The target is MutS, a bacterial DNA mismatch repair protein, and the sequence here may be just one domain of it. The site combines a helical face, rich in charged residues, with a neighboring strand and loops. The binder is a nanobody.

Target sequence: MSDKRDTRDGSATHESAGDEPVQIPINGELDLHTFLPRETARVIDAYIDACLERDIRTVRIIHGKGTGALRETVHAHLRKHPCVESFRLGDETSGGWGATLARLKKV

Starting nanobody: QLQLVESGGGLVQAGGSLRLSCTASGSYDSMGWFRQGPGKEREFVAYIYSVSGGIYYADSVKGRFTISRDNAKNTLYLQMNSLKSEDTAVYYCAADKFPGGWLTIVWGKGTRVTVSS

Predicted starting complex, target first:
Amino acid sequence: MSDKRDTRDGSATHESAGDEPVQIPINGELDLHTFLPRETARVIDAYIDACLERDIRTVRIIHGKGTGALRETVHAHLRKHPCVESFRLGDETSGGWGATLARLKKV
Amino acid sequence: QLQLVESGGGLVQAGGSLRLSCTASGSYDSMGWFRQGPGKEREFVAYIYSVSGGIYYADSVKGRFTISRDNAKNTLYLQMNSLKSEDTAVYYCAADKFPGGWLTIVWGKGTRVTVSS
């Protein structure tokens, strides 16, 4: 997985994040490590919408292994998201770590 | 030129109404409103998703707030009725755009709403 960011180079987390544009590639993979926890719901919603626009129906959300707090926040959000069909931990079947695979509804 | 300009904030009595506006300097795909109360984190208020077409509200504002979009004016609105002191916050407009395989997420500078009891 080549999406790991150094804090020096990938300082996308920004105290004035409400003022600065954020750009994320729409490739089906969303790395949450560089965002503040309170931004998680907003970023996931925006990314899902962008993926659906490009007919990308499987999204890999990278939240890390940690204590599991971010994972549970992500899962709680995905569970109630109207465009999410289902989701599961990615590393249960493939050896990937700290990611959730979300399947999106066809629109 | 990814800019959002909010307006319509002000001081209003509890039970009153305000209409917030957010004008975008270019085209956007999805738009919504967030707010940040004193000493609190920024929280979701209402959003319009471009692809699904869905309109969603935070539980705390359902039935009182209405979000709408005028694409001809490139403007997002938030009609706020039955205002409570808990609605006191800086209200931020947010927009998403999907150009060329990239998601761009833009925030406005905010407009202050104060609800007096």

All structures and effects on binding described here come from computation, not experiment. Residues are numbered sequentially along each chain, without an antibody numbering scheme. Each mutant is made from, and compared with, the working design, meaning the best one so far.

## Mutant 1

The binder's Asp96 forms a salt bridge with target Arg42, Phe98 lies against target Asp49, Ala50 and Glu53, and Leu103 nestles among target Ile24, Ile26, Ala46, Tyr47 and Ala50. What do D96E, F98N and L103F do together?

The predicted effect is negative, and no reliable binding arrangement emerges. A longer acid, a lost ring or a crowded hydrophobic patch could each be responsible.

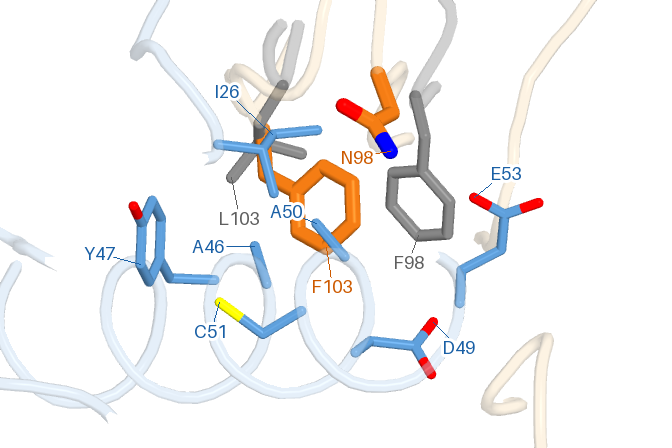
L103F and F98N overlaid on the earlier pose near target Ile26, Tyr47 and Glu53, with old side chains gray, new ones orange and target residues blue. Here and below, any dashes link polar atoms that lie close in one sampled model; only those that persist from model to model count as bonds in the text.

## Mutant 2

Binder Ser50 hydrogen-bonds to target Asp49, while Asp96 pairs with target Arg42. How does the design fare with S50R and D96R?

It underperforms in silico and cannot be placed with confidence. Arg96 may repel target Arg42, and Arg50 may be too large for its position.

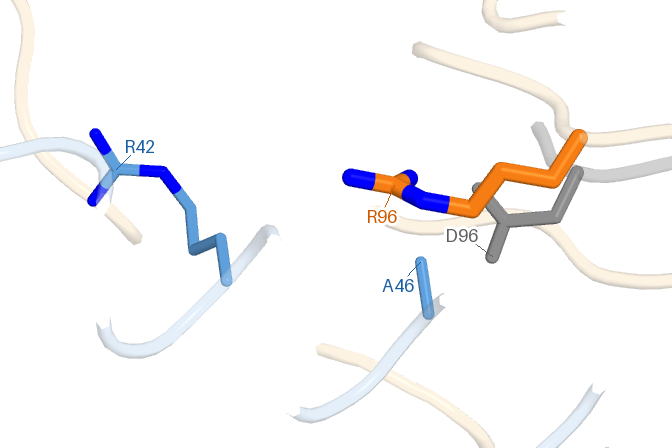
D96R beside target Arg42 and Ala46.

## Mutant 3

Binder Ser52 grazes target Asp49 and Cys83, and Gly101 shares a backbone hydrogen bond with target Ile26. What follows from S52P with G101I?

The effect is predicted to be negative, leaving the complex uncertain. Proline and branched isoleucine both restrict the backbone, so either might distort its loop.

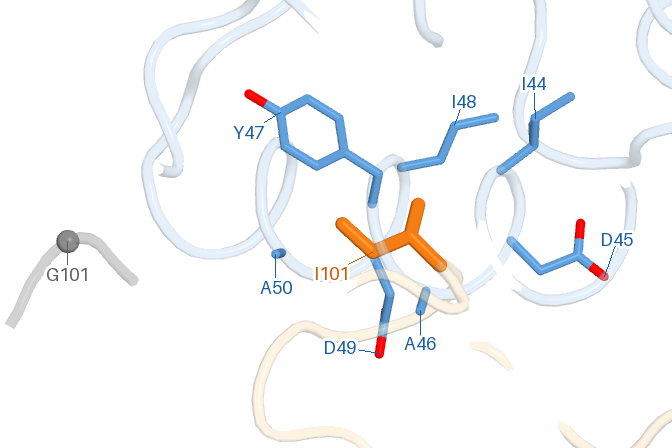
G101I overlaid on the earlier pose, with target residues Ile44 through Ala50.

## Mutant 4

Besides pairing with target Arg42, binder Asp96 rests on target Ala46. What does D96P do alone?

This mutant underperforms in silico, with no dependable pose. Proline removes the charge and may also bend the start of the long binding loop, CDR3.

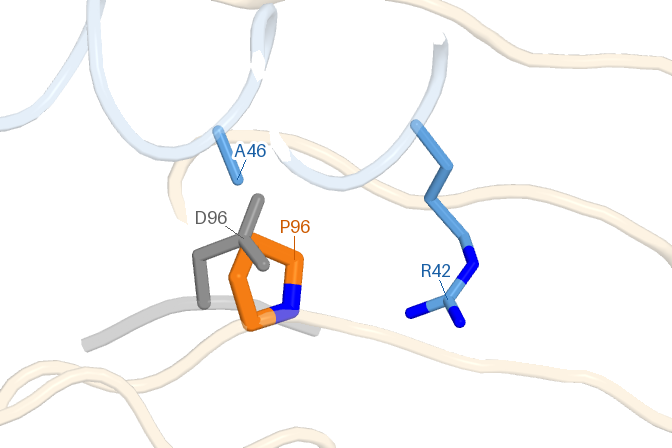
D96P near target Arg42 and Ala46.

## Mutant 5

What if D96Y replaces the same aspartate, facing target Arg42 and Ala46, with an aromatic residue?

The predicted effect is negative, and the binder's placement is unresolved. Rings can stack against arginine, but here that apparently cannot replace a compact charge pair.

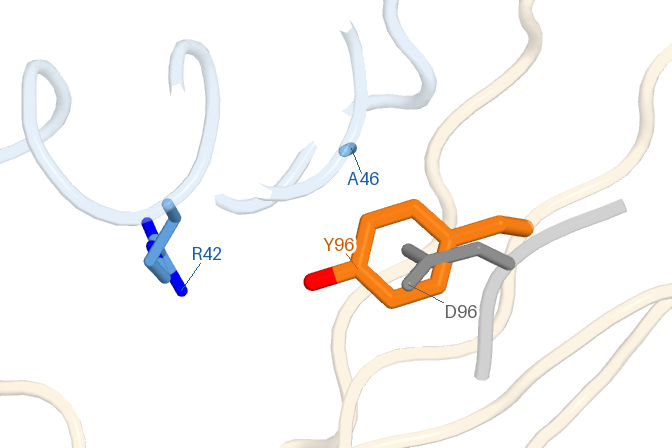
D96Y with target Arg42 and Ala46.

## Mutant 6

Binder Phe98 covers target Asp49, Ala50 and Glu53. How does F98L, which keeps the position hydrophobic, compare?

Leucine underperforms in silico and yields no convincing complex. This stretch of helix probably suits a broad, flat ring better than a smaller, branched chain.

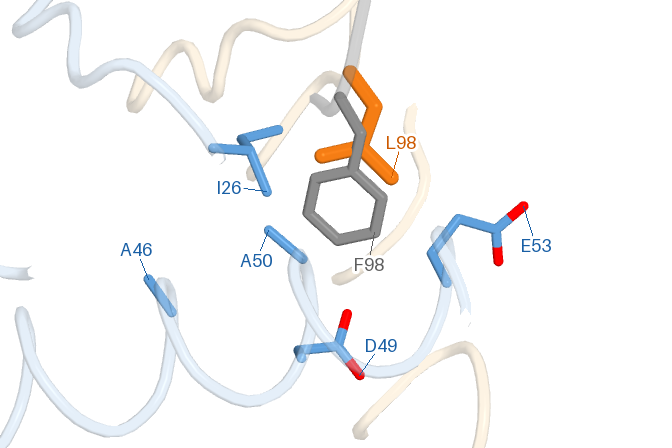
F98L among target Ile26, Ala46, Asp49, Ala50 and Glu53.

## Mutant 7

Binder Ser30 hydrogen-bonds to target Asp49, and Gly101 bonds to the backbone of target Ile26. What happens when S30D and G101D make both acidic?

The predicted effect is strongly positive, and this becomes the working design. Asp101 keeps the backbone bond, while Asp30 sits against target Asp49 despite their like charges. The backbones of binder Phe98 and Gly100 gain hydrogen bonds to target Arg54, and the binder's own Arg42 pairs with target Asp19. Asp101 may attract Arg54 toward the loop, although neither substitution is tested alone.

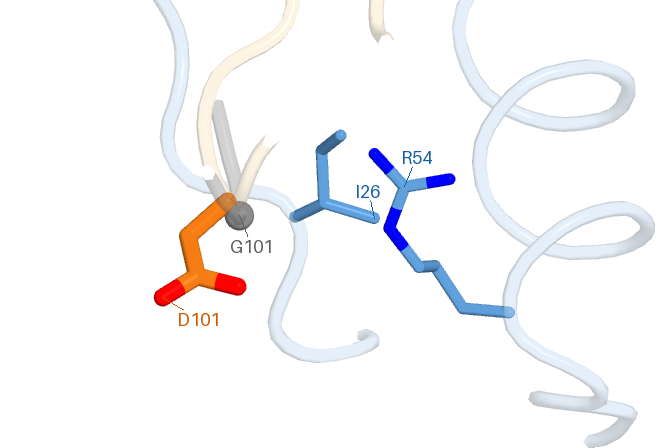
G101D with target Ile26 and Arg54.

## Mutant 8

Binder Asp30 now touches another acid, target Asp49. What comes of reversing its charge with D30R?

The mutant underperforms by a wide margin in silico. Arg30 does form a salt bridge with Asp49, but binder Tyr49 loses its hydrogen bond and packing with target Asp45, and the bridge to target Asp19 disappears. The long side chain may disturb more than its charge repays.

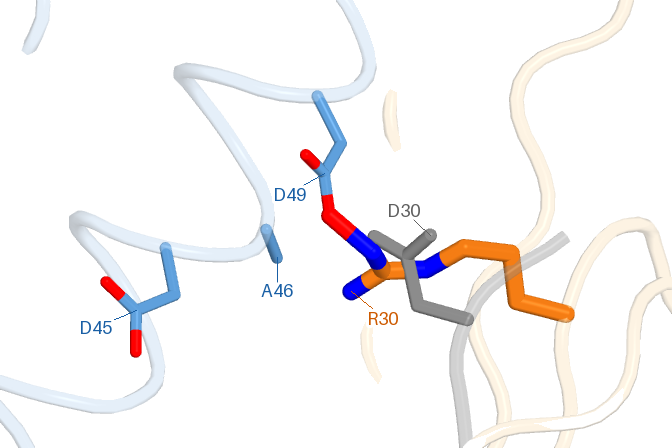
D30R near target Asp45, Ala46 and Asp49.

## Mutant 9

Binder Val51 contacts target Asp49, Leu52 and Glu53, and the Gly100 backbone bonds to target Arg54. How do V51R and G100Q fare?

Their predicted effect is strongly negative. Both positions keep their backbone bonds, and Arg51 gains a salt bridge with Glu53 but leaves Leu52. Binder Arg42 trades its bridge to target Asp19 for contact with Ala17. Lost hydrophobic packing or lost glycine flexibility could explain the result.

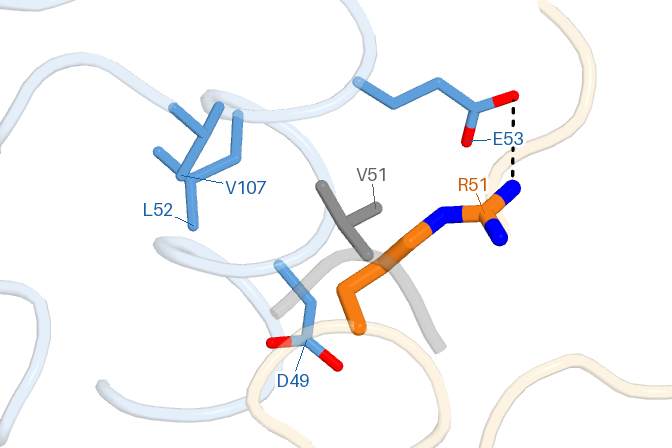
V51R with target Asp49, Leu52 and Glu53.

## Mutant 10

Binder Asp30 adjoins target Asp49, Trp102 lies along target Gln23, Ile24 and Pro25, and Ile105 meets target Arg42 and Val43. What do D30N, W102I and I105M bring?

The combination outperforms the working design in silico and replaces it. Asn30 only brushes the helix, Ile102 retains Gln23 and Pro25, and Met105 keeps the old packing and the backbone bond to target Val22. The bridge to target Asp19 and the bond from Phe98 to target Arg54 are lost, so the contacts do not readily explain the gain.

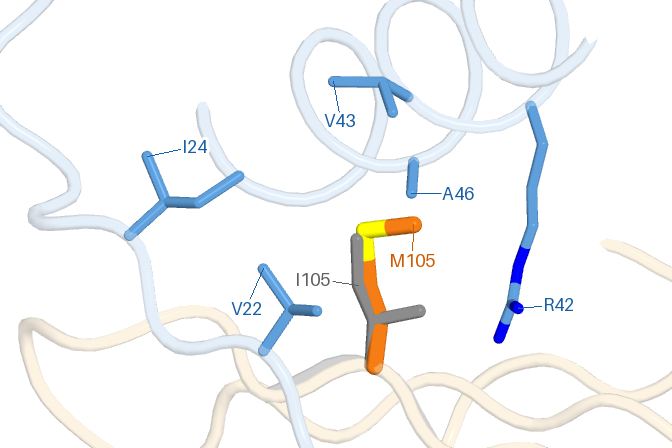
I105M among target Val22, Ile24, Arg42, Val43 and Ala46.

## Mutant 11

Binder Asn30 makes only glancing contact with target Ala46 and Asp49. What does restoring the acid with N30D do?

The predicted effect is positive, and the substitution is carried forward. Asp30 again lies against Asp49. Closer packing may help, but why a like charge is preferred remains unclear. The previous gain thus appears to come from W102I, I105M or both.

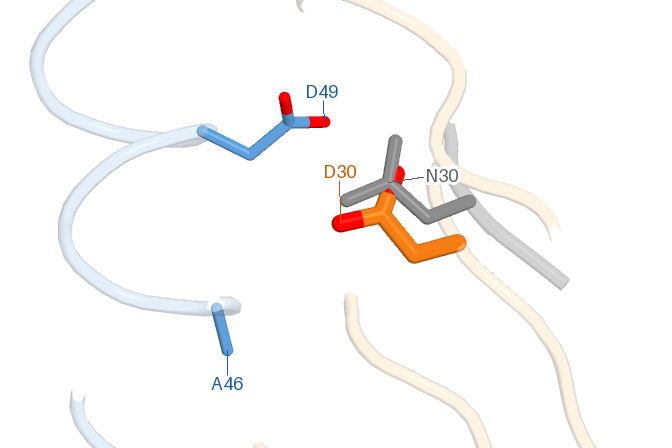
N30D beside target Ala46 and Asp49.

## Mutant 12

Binder Tyr47 lightly touches target Arg42, the Ala95 backbone bonds to that arginine, and Phe98 covers target Asp49, Ala50 and Glu53. What results from Y47S, A95D and F98D?

The mutant underperforms badly in silico, without a trustworthy pose. Removing two rings may cost packing, and Asp95 may put a charge where there is little room or water.

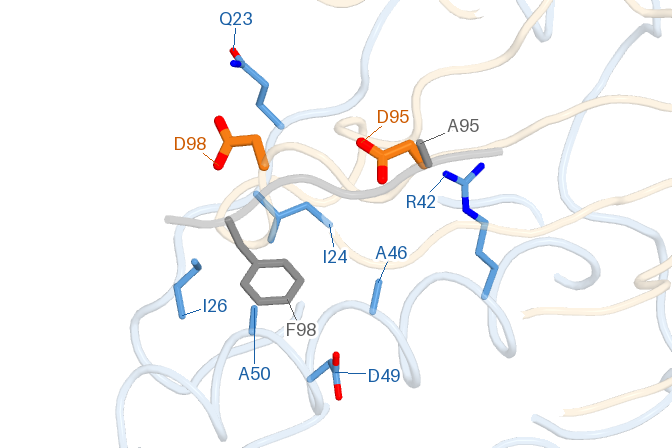
F98D and A95D overlaid on the earlier pose near target Ile26, Arg42, Asp49 and Ala50.

## Mutant 13

Binder Val51 meets target Leu52 and its neighbors, Asp96 pairs with target Arg42, and Ile102 touches target Gln23 and Pro25. How do V51Y, D96W and I102M compare?

A large negative effect is predicted, and no clear complex forms. Losing the salt bridge is a plausible cause, given the earlier Asp96 mutants, though the other substitutions may contribute.

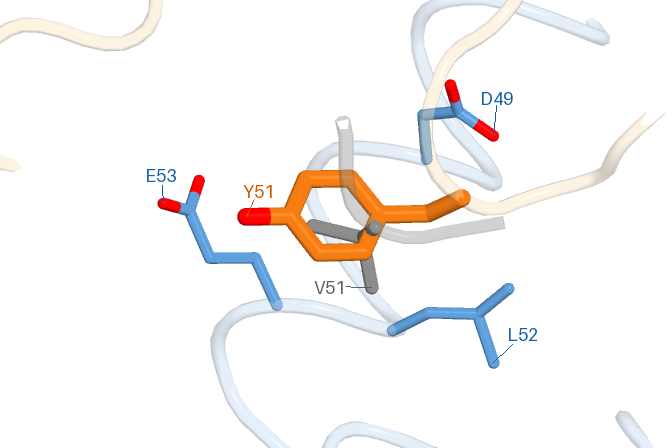
V51Y near target Asp49, Leu52 and Glu53.

## Mutant 14

Binder Leu103 spans Ile24 and Ile26 on the target's strand side and Ala46 and Tyr47 on its helix. What does shortening it with L103V do?

Valine greatly underperforms in silico. It keeps the backbone bond to Ile24 but no longer packs against Ile24 or Ala46, although binder Met105 now reaches Ile24. Leucine's extra length seems necessary to fill this hydrophobic groove.

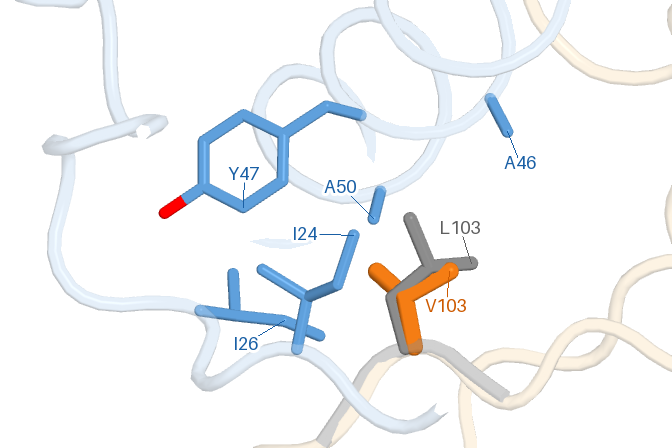
L103V among target Ile24, Ile26, Ala46, Tyr47 and Ala50.

## Mutant 15

Binder Ala94 scarcely reaches target Arg42. What happens with the much larger side chain of A94W?

The predicted effect is strongly negative, and the docking becomes uncertain. Tryptophan probably crowds either the nanobody's own framework or the residues surrounding target Arg42.

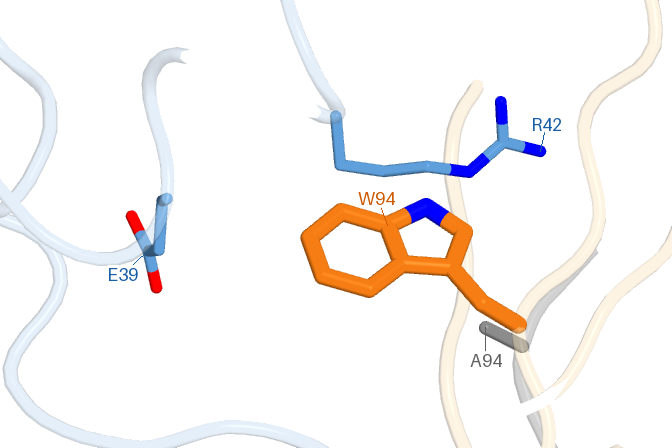
A94W near target Glu39 and Arg42.

## Mutant 16

Binder Val51 rests on target Asp49, Leu52 and Glu53, while Thr104 hydrogen-bonds to target Gln23. What do V51K and T104Y do?

The pair underperforms in silico. Lys51, like arginine before it, gains a salt bridge to Glu53 and gives up Leu52. Tyr104 still touches Gln23 but loses the hydrogen bond. Either loss might outweigh an exposed charge pair.

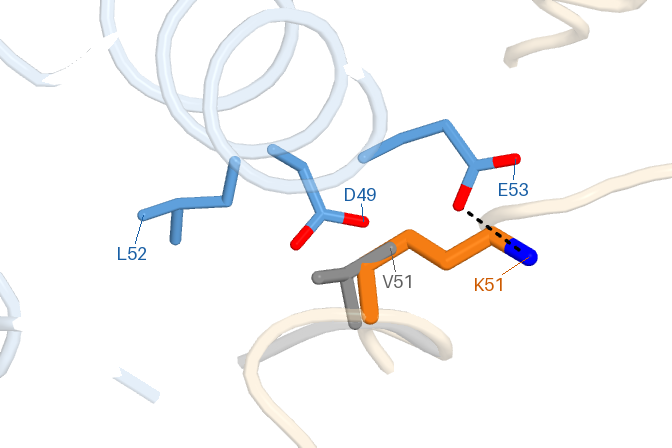
V51K beside target Asp49, Leu52 and Glu53.

## Mutant 17

The binder's Ser50 backbone bonds to target Asp49, Tyr56 leans on target Pro82, and Ile102 meets target Gln23 and Pro25. How does the design respond to S50L, Y56W and I102L?

It underperforms severely in silico and has no reliable placement. Added bulk at position 50 or 56 may push that loop off the target, but the three effects cannot be separated.

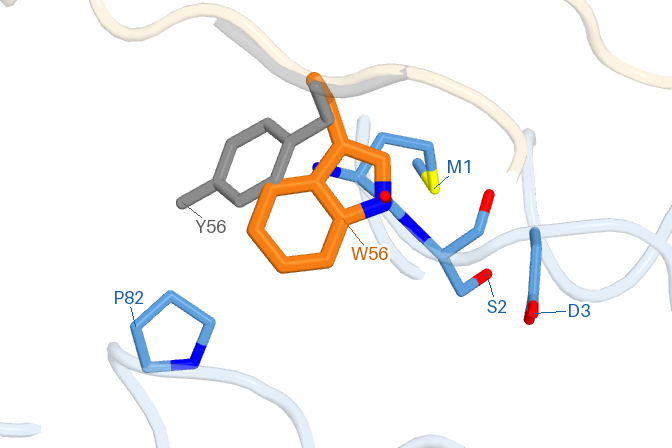
Y56W overlaid on the earlier pose, with target Met1, Ser2, Asp3 and Pro82.

## Mutant 18

Binder Asp96 still pairs with target Arg42 and touches Ala46. What does the small, polar replacement D96S do?

Its predicted effect is large and negative, with no well-defined complex. Serine is unlikely to clash, which suggests that the carboxylate itself matters.

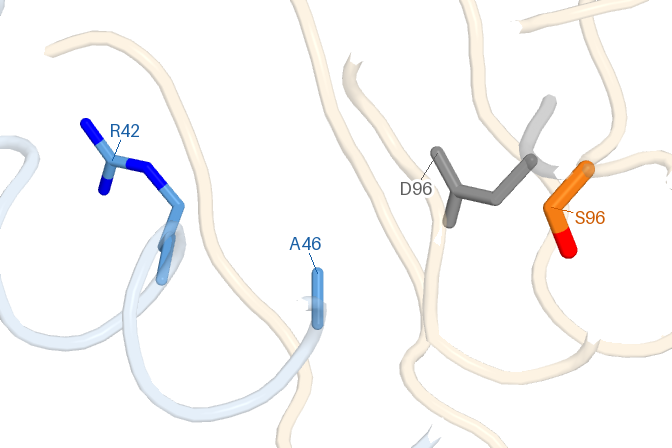
D96S facing target Arg42 and Ala46.

## Mutant 19

Binder Tyr49 hydrogen-bonds to target Asp45 and lies against Asp49, while Met105 contacts target Arg42, Val43 and Ala46. What follows from Y49R and M105N?

This mutant underperforms heavily in silico, and its pose is uncertain. Arginine complements the nearby acids but may not reproduce the ring's fit, and asparagine offers less nonpolar surface than methionine.

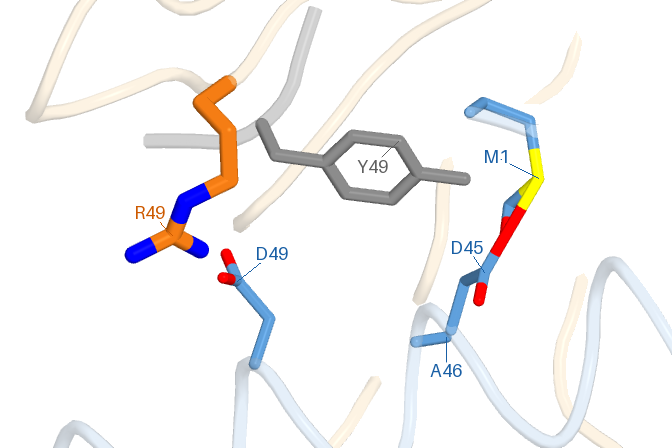
Y49R overlaid on the earlier pose near target Asp45, Ala46 and Asp49.

## What this target wants from a binder

The best design is mutant 11, which carries S30D, G101D, W102I and I105M and far outperforms the starting nanobody in silico.

Final sequence: QLQLVESGGGLVQAGGSLRLSCTASGSYDDMGWFRQGPGKEREFVAYIYSVSGGIYYADSVKGRFTISRDNAKNTLYLQMNSLKSEDTAVYYCAADKFPGDILTMVWGKGTRVTVSS

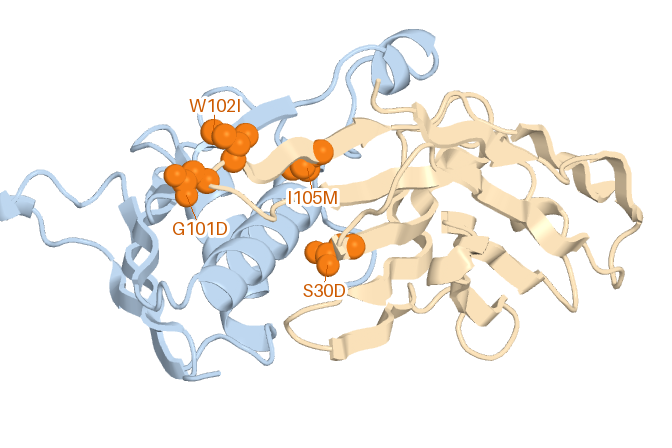
The final complex, with the target pale blue, the binder pale orange and side chains that differ from the start as orange spheres.

Along the target's helix, the predictions favor an aspartate at binder position 96 to pair with Arg42, an aromatic Phe98 over Ala50, and a full-length Leu103 between helix and strand. Single substitutions support all three. They also favor Asp30 over asparagine or arginine, despite the neighboring target Asp49.

Along the strand, binder positions 101, 103 and 105 make backbone hydrogen bonds to target Ile26, Ile24 and Val22. The favored design has Asp101, which forms a salt bridge with target Arg54 in the final model, and nonpolar Ile102 and Met105. It also retains Tyr49, Val51 and Thr104. Evidence for these six side chains comes only from combined substitutions.

The predictions argue against replacing Asp96, shrinking Phe98 or Leu103, and adding bulk at Ala94. They also disfavor the mutants that aim arginine or lysine at the helix's acids: wherever such a salt bridge appears, existing packing is lost and the design underperforms in silico.